User: The target is the copper chaperone PCu(A)C from Flavobacteriaceae: MTMKKTIATIILWIAFIGVSHAQEGTLFDYQIQKLDSVNYEMQFQLFNTANVQFIEVKFLEQGNELAMNVASLNQKKDGKFYLSCDGDEKMVSPGEMTMNFTHDFGMLQEHSVMVRLLDKDFNLIDSYQKVIEY

The starting design is an 80-residue minibinder: MYQFLAKDDDGNLYLLVTEDPEVSEDGIYIVFRVTEDSDGDISLNFVPPDKPITLDLDEAIAPPDFDEFIAAAKEYFDSQ

This is the structural model for those sequences.
């Protein structure tokens, strides 16, 4: 008899290997725009897609995770890239991608935002963190 | 990081990613719902932490890498 167990996904912590900073060949740019009281859009581009399988975005306050989303980037049989996020999949160009977030941050007017690029084995490729003011 | 495939009571397939080498009820996971699109390609959809899910961890398998995970997921969907 197989026993069934409840799992709540509470905190995501990927291995903390080294401090990441911008380097040639791994550079990307991102901006986050508040669309309304709870909806946000991140626009970003990858300069180098090599080995990037997941794009993890965390909103932080004082080191505590307030919200998280993860997108997967897949190159399909047609040779095109597809971004899967929020139960939706869309064809994308690595130079023009978006991710959406829905979260009520209440009275906060700025967040520390961390973006982590992960390979298919969930190893950290690069990470960026900055404060975003709305 | 360690990867595990597990199912719920309805036969839905999930990928669990964790720092622990073994699955446990108390583990901390990144969770993705695993689906197959109309072209037979595997898609991963992040499961936000605000909703618990009930998985059969005793039947979970641990493919050694991502390529083996994709193969195992495709084999599962083909058997359904």
């Amino acid at each position: 008899m197989t026993m069934k167990k409840t799992i709540a996904t509470i905190i995501l912590w990927i291995a903390f290997i080294g401090v990441s900073h911008a380097q040639e060949g791994t550079l990307f740019d991102y901006q986050i725009q508040k669309l309304d009281s709870v909806n946000y859009e991140m626009q970003f581009q990858l300069f180098n897609t090599a080995n990037v399988q997941f794009i993890e975005v965390k909103f932080l306050e004082q080191g505590n995770e307030l919200a998280m989303n993860v997108a997967s980037l897949n190159q399909k049989k047609d040779g095109k890239f597809y971004l899967s996020c929020d139960g939706d999949e869309k064809m994308v160009s690595p130079g023009e991608m978006t991710m959406n977030f829905t979260h009520d941050f209440g009275m906060l007017q700025e967040h520390s935002v961390m973006v982590r690029l992960l390979d298919k084995d969930f190893n950290l490729i690069d990470s960026y963190q900055k404060v975003i003011e709305y | 990081m360690y990867q595990f495939l597990a199912k719920d009571d309805d036969g839905n397939l999930y990928l669990l990613v964790t720092e622990d080498p073994e699955v446990s009820e108390d583990g901390i996971y990144i969770v993705f719902r695993v689906t197959e699109d109309s072209d037979g390609d595997i898609s991963l959809n992040f499961v936000p932490p605000d909703k618990p899910i009930t998985l059969d961890l005793d039947e979970a398998i641990a493919p050694p890498d991502f390529d083996e995970f994709i193969a195992a997921a495709k084999e599962y969907f083909d058997s359904q």

How does it sit on the target?

Advisor: Every structure here, and every gain, loss or tie, is computed rather than measured. Binder M1, Q3, L15, V17 and F32 gather around F122 in a target loop. Binder F32, L44 and F46 cover a hydrophobic patch formed by target F54, M68 and V70. Binder S43 hydrogen-bonds to target E89, while binder D37 and D67 form salt bridges with target K76 and K120, respectively.

User: What does I53L do in the binder?

Advisor: It ties with the start by the score and is not kept. This loop residue grazes target K5 as isoleucine, and K5, T6 and I7 as leucine, so neither isomer buries much surface there.

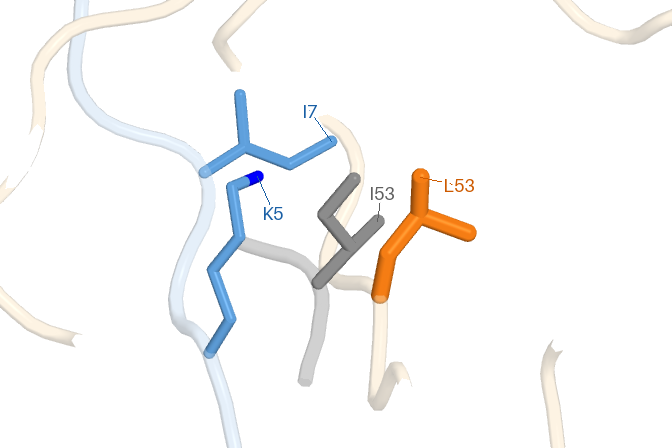
I53L is shown with the old side chain in gray, the new one in orange, and target K5 and I7 in blue. Dashes in these pictures mark polar contacts in a single prediction; a bond that most other predictions lack is treated as absent in the text.

User: What about G27N+I28E+P49A?

Advisor: This mutant is a better predicted binder and becomes the current lead. The pose shifts, but none of these loop positions holds a steady target contact before or after. The contacts don't explain the gain, and no single mutation can take credit.

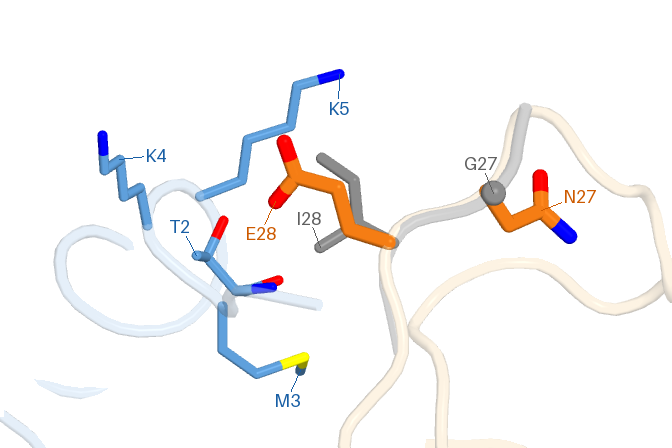
I28E and G27N appear with target T2, M3, K4 and K5, the old binder overlaid on the new pose.

User: And L15Y+Y29W?

Advisor: It scores about level, so the current lead stays. On strand 2, binder Y15 brushes target F54, K120 and F122, where leucine only brushed F122. On strand 3, binder W29 rests against target I7 and pairs backbones with I10, where tyrosine had no steady partner. In the shifted pose, binder D9 also forms a salt bridge with target K4. More contacts need not mean a better prediction.

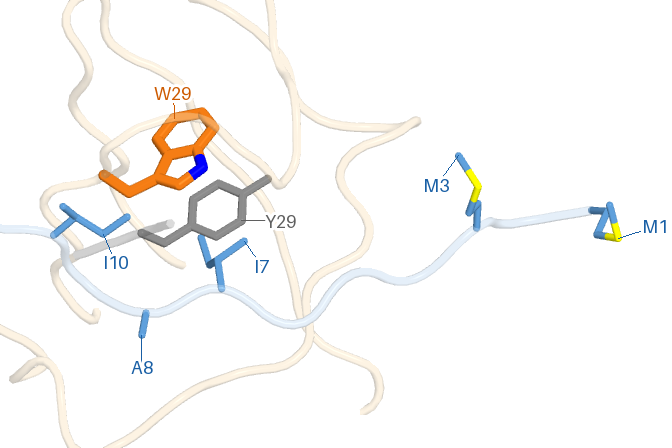
Y29W is shown with target M1, M3, I7, A8 and I10.

User: How does I30L+P52E+T54D fare?

Advisor: It is neither superior nor inferior by the score, and is dropped. The pose moves, and binder position 30 on strand 3 trades a glancing contact with target E56 for one with M68. The two new loop carboxylates find no steady partner.

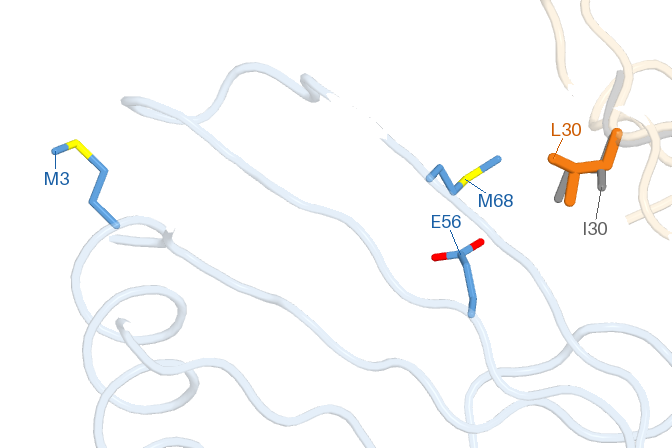
I30L is shown with target M3, E56 and M68.

User: And P52E alone?

Advisor: Predicted binding is essentially unchanged, so proline stays. Although the pose shifts, neither residue engages the target consistently from this loop.

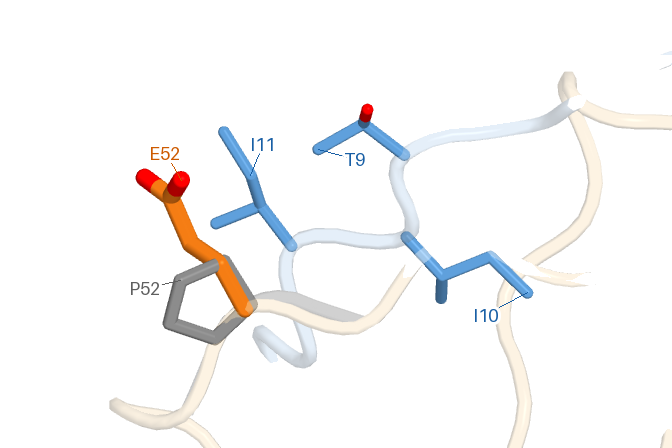
P52E appears with target T9, I10 and I11, the old binder overlaid on the new pose.

User: What happens with L15W+D41W?

Advisor: The mutant is a poorer predicted binder than the current lead. Light contacts give way to firmer ones: binder W15 meets target F54, and W41 on strand 4 meets target N74 and K76. However, binder L44 loses its backbone hydrogen bond to target S72. The bulky rings may disturb that strand, and removing a negative charge near target K76 and K77 may also cost something.

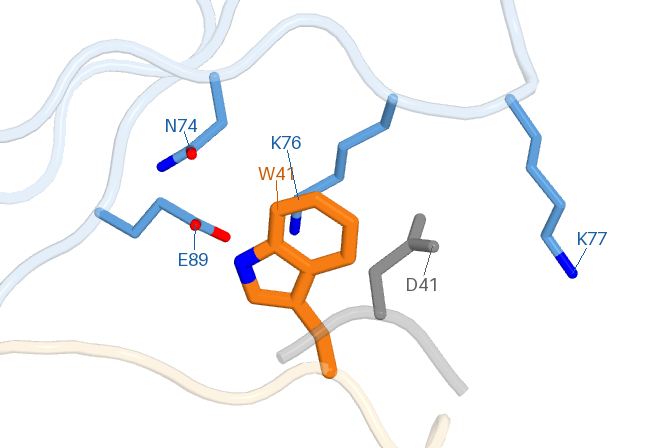
D41W is shown with target N74, K76, K77 and E89.

User: What about N45K+A49E?

Advisor: It is inferior by the score and is discarded. In the current lead, binder N45 on strand 4 skims target S84, G87 and D88, while loop residue A49 has no steady contact. The mutant cannot be placed reliably on the target, so there are no new contacts to interpret.

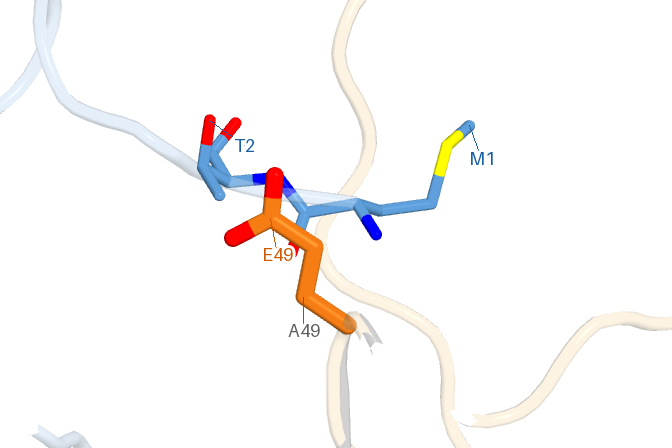
A49E appears with target M1 and T2, the mutant overlaid on the earlier pose.

User: And M1R+N45L?

Advisor: This pair gives a poorer predicted binder. Binder R1 lies against target F122 as methionine did, and L45 settles against target G87. A charge beside the aromatic ring, or a greasy side chain in polar surroundings, could be unfavorable, but the two effects aren't separated.

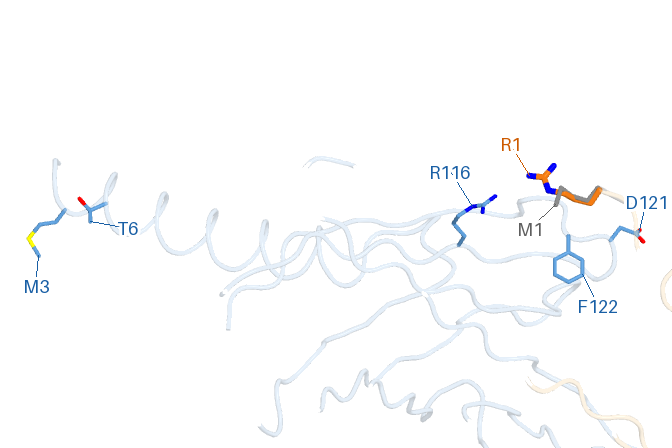
M1R is shown with target M3, T6, R116, D121 and F122.

User: How does E28I+I30L fare?

Advisor: It is a far better predicted binder and takes over as the current lead. Binder I30 only grazed target E56, whereas L30 nestles against target M68 and F122, suitable hydrophobic partners. The pose shifts, and binder Y29 gains hydrogen bonds to target E56, K58 and R116. The restored I28 has no steady target contact. Since I30L brought no gain in a mutant carrying E28, its value may depend on its neighbors.

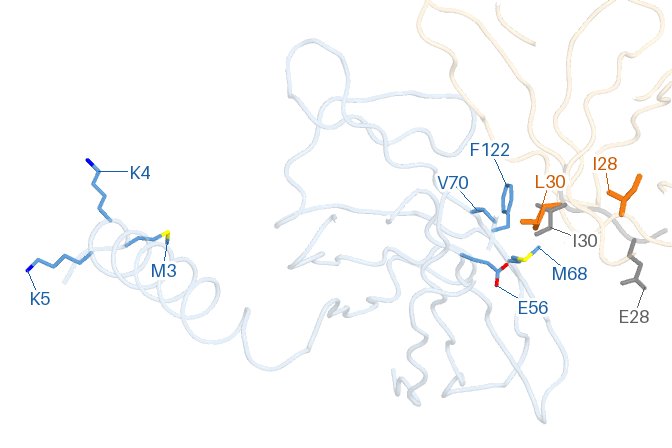
I30L and E28I are shown with target residues including E56, M68, V70 and F122.

User: What does S43T+F66G do?

Advisor: By the score it is far inferior, and the current lead stands. On strand 4, binder S43 hydrogen-bonded to target E89, but T43 only brushes K76, S84 and E89. In helix 1, binder G66 keeps a backbone hydrogen bond to target D121 but loses the ring's packing against Q53 and K120. The pose moves, and binder Y29 loses its hydrogen bonds. Either mutation could be responsible.

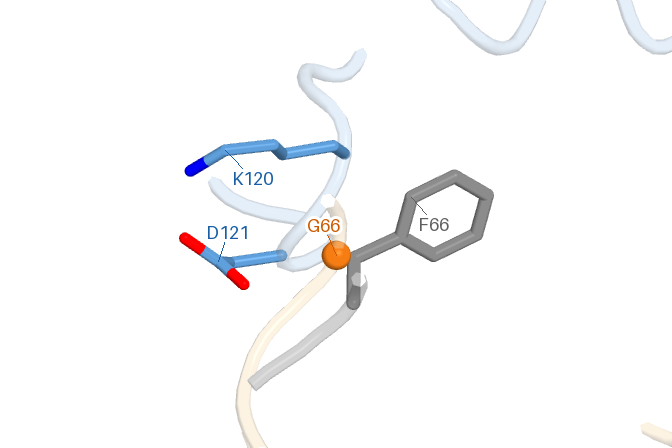
F66G appears with target K120 and D121, the old binder overlaid on the new pose.

User: And L44F?

Advisor: L44F is superior by the score and is carried forward. This strand 4 residue keeps both its packing against target F54 and its backbone hydrogen bond to S72, while binder D41 gains contact with target K77. An aromatic ring plausibly fits against F54 better than leucine does.

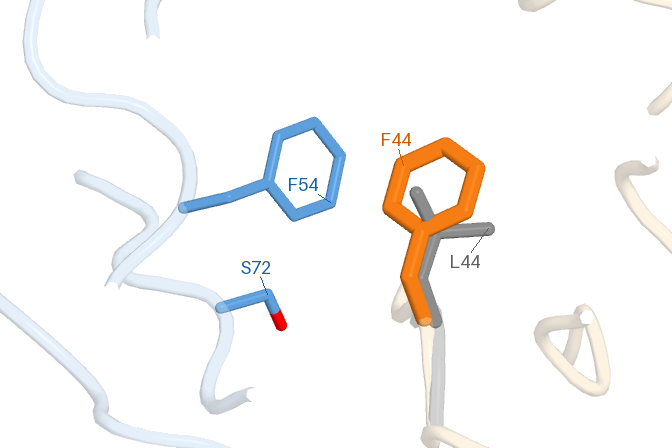
L44F is shown with target F54 and S72.

User: What about I28E by itself?

Advisor: The result is a poorer predicted binder, so isoleucine stays. Neither residue contacts the target steadily, but the pose shifts and binder Y29 loses its bonds to target E56, K58 and R116. Position 28 may help set its neighbor's placement. The earlier gain involving I28E came with other mutations, before those bonds existed.

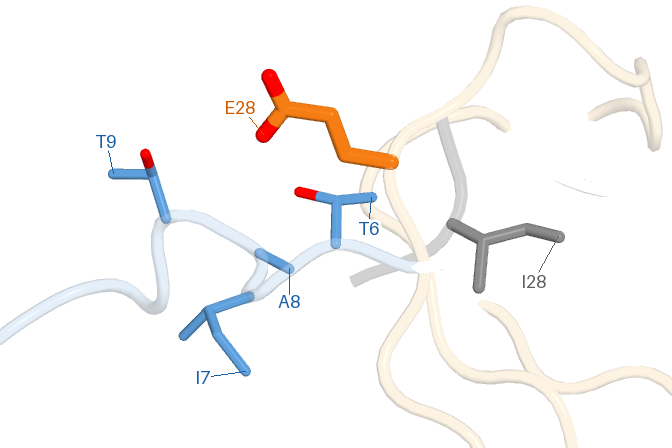
I28E appears with target T6, I7, A8 and T9, the old binder overlaid on the new pose.

User: And F66G by itself?

Advisor: It makes a better predicted binder, which becomes the current lead. The ring's contacts with target Q53 and K120 give way to a backbone hydrogen bond to D121. Binder D67 now leans on target K120 and binder D41 forms a salt bridge with target K77, though binder Y29 lets go of target R116. Removing the ring may let the helix settle against this loop. That points to S43T in the earlier loss, although that mutant also lacked F44.

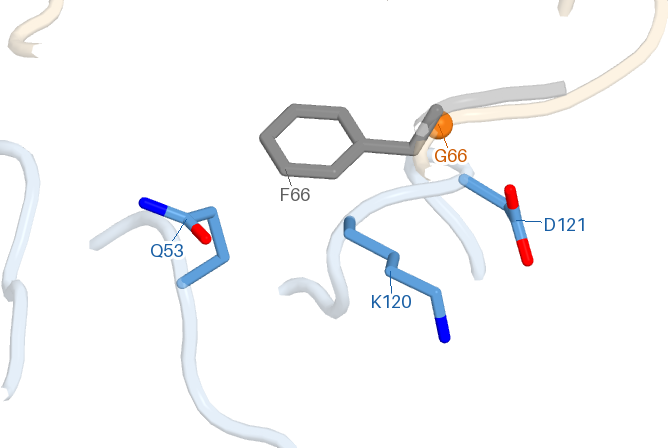
F66G is shown with target Q53, K120 and D121.

User: How does D67G fare?

Advisor: It is a far poorer predicted binder and is not kept. Binder D67 rested against target K120, a good charge match, whereas glycine only skims K120 and D121. Binder G66 loses its bond to target D121, and new contacts from binder Q3 and F69 apparently don't compensate. Consecutive glycines may also loosen the helix.

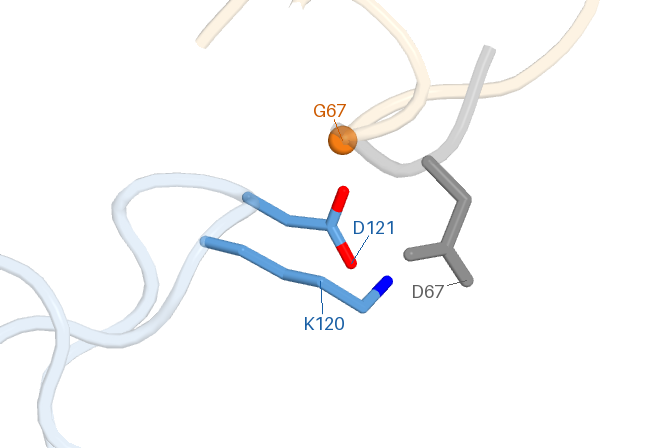
D67G is shown with target K120 and D121.

User: What about G66S?

Advisor: The score is about the same, so glycine remains. Serine keeps the backbone bond to target D121 and touches target K120, while binder D67 loses that contact. The trade seems even, suggesting that either small residue suits this spot.

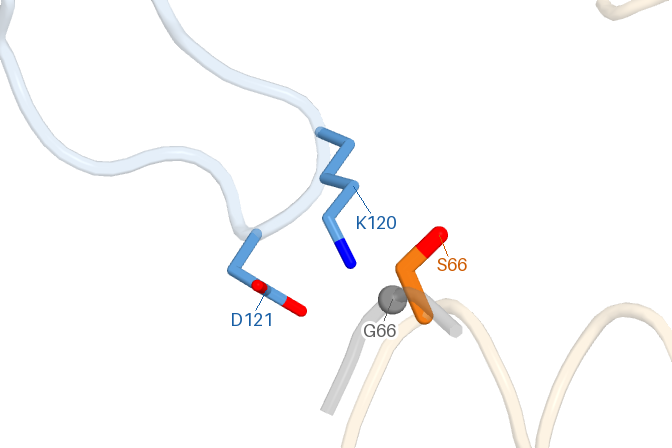
G66S is shown with target K120 and D121.

User: And V17I?

Advisor: It is a comparable predicted binder and is not adopted. On strand 2, isoleucine meets target F122 as valine did. Binder Q3, L15 and F32 lose contact with that ring while binder Y29 gains it, so the extra carbon seems merely to rearrange the packing.

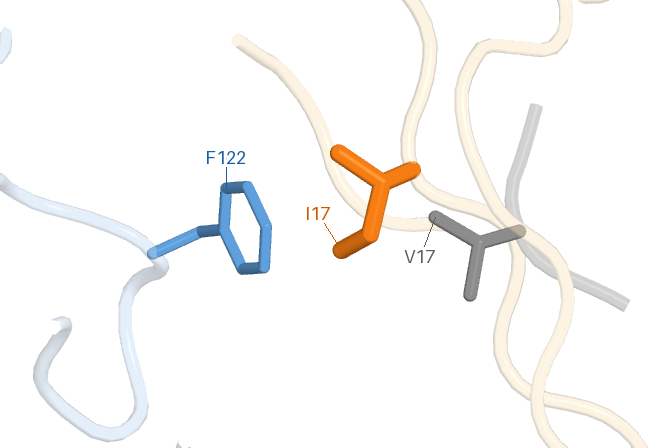
V17I is shown with target F122.

User: Which design is best overall?

Advisor: The best carries G27N+I30L+L44F+P49A+F66G and is a far better predicted binder than the start: MYQFLAKDDDGNLYLLVTEDPEVSEDNIYLVFRVTEDSDGDISFNFVPADKPITLDLDEAIAPPDGDEFIAAAKEYFDSQ

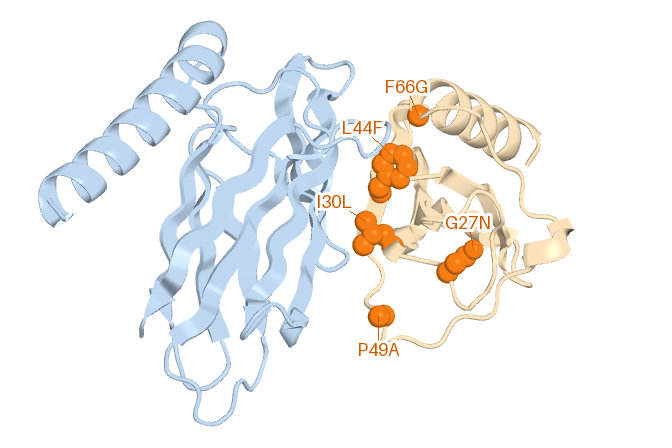
The final complex is shown with the target in pale blue, the binder in pale orange, and side chains that differ from the start as orange spheres.

User: What does this target want from a binder?

Advisor: The predictions favor a hydrophobic center. Binder M1, Q3, L15, V17, L30 and F32 enclose target F122, while L30, F32, F44 and F46 cover target F54, M68 and V70, with phenylalanine preferred over leucine at 44.

Around that center they favor matched polar groups: binder Y29 for target E56 and K58, binder D37 and D41 for target K76 and K77, and binder S43 for target E89. In the helix, they favor a small residue at 66, its backbone bonded to target D121, and aspartate at 67 beside target K120.

They disfavor glycine at binder position 67, and glutamate at 28 once Y29 is engaged. Threonine at 43, tryptophans at 15 and 41, and lysine or leucine at 45 are also suspect, though each appears only in paired mutations.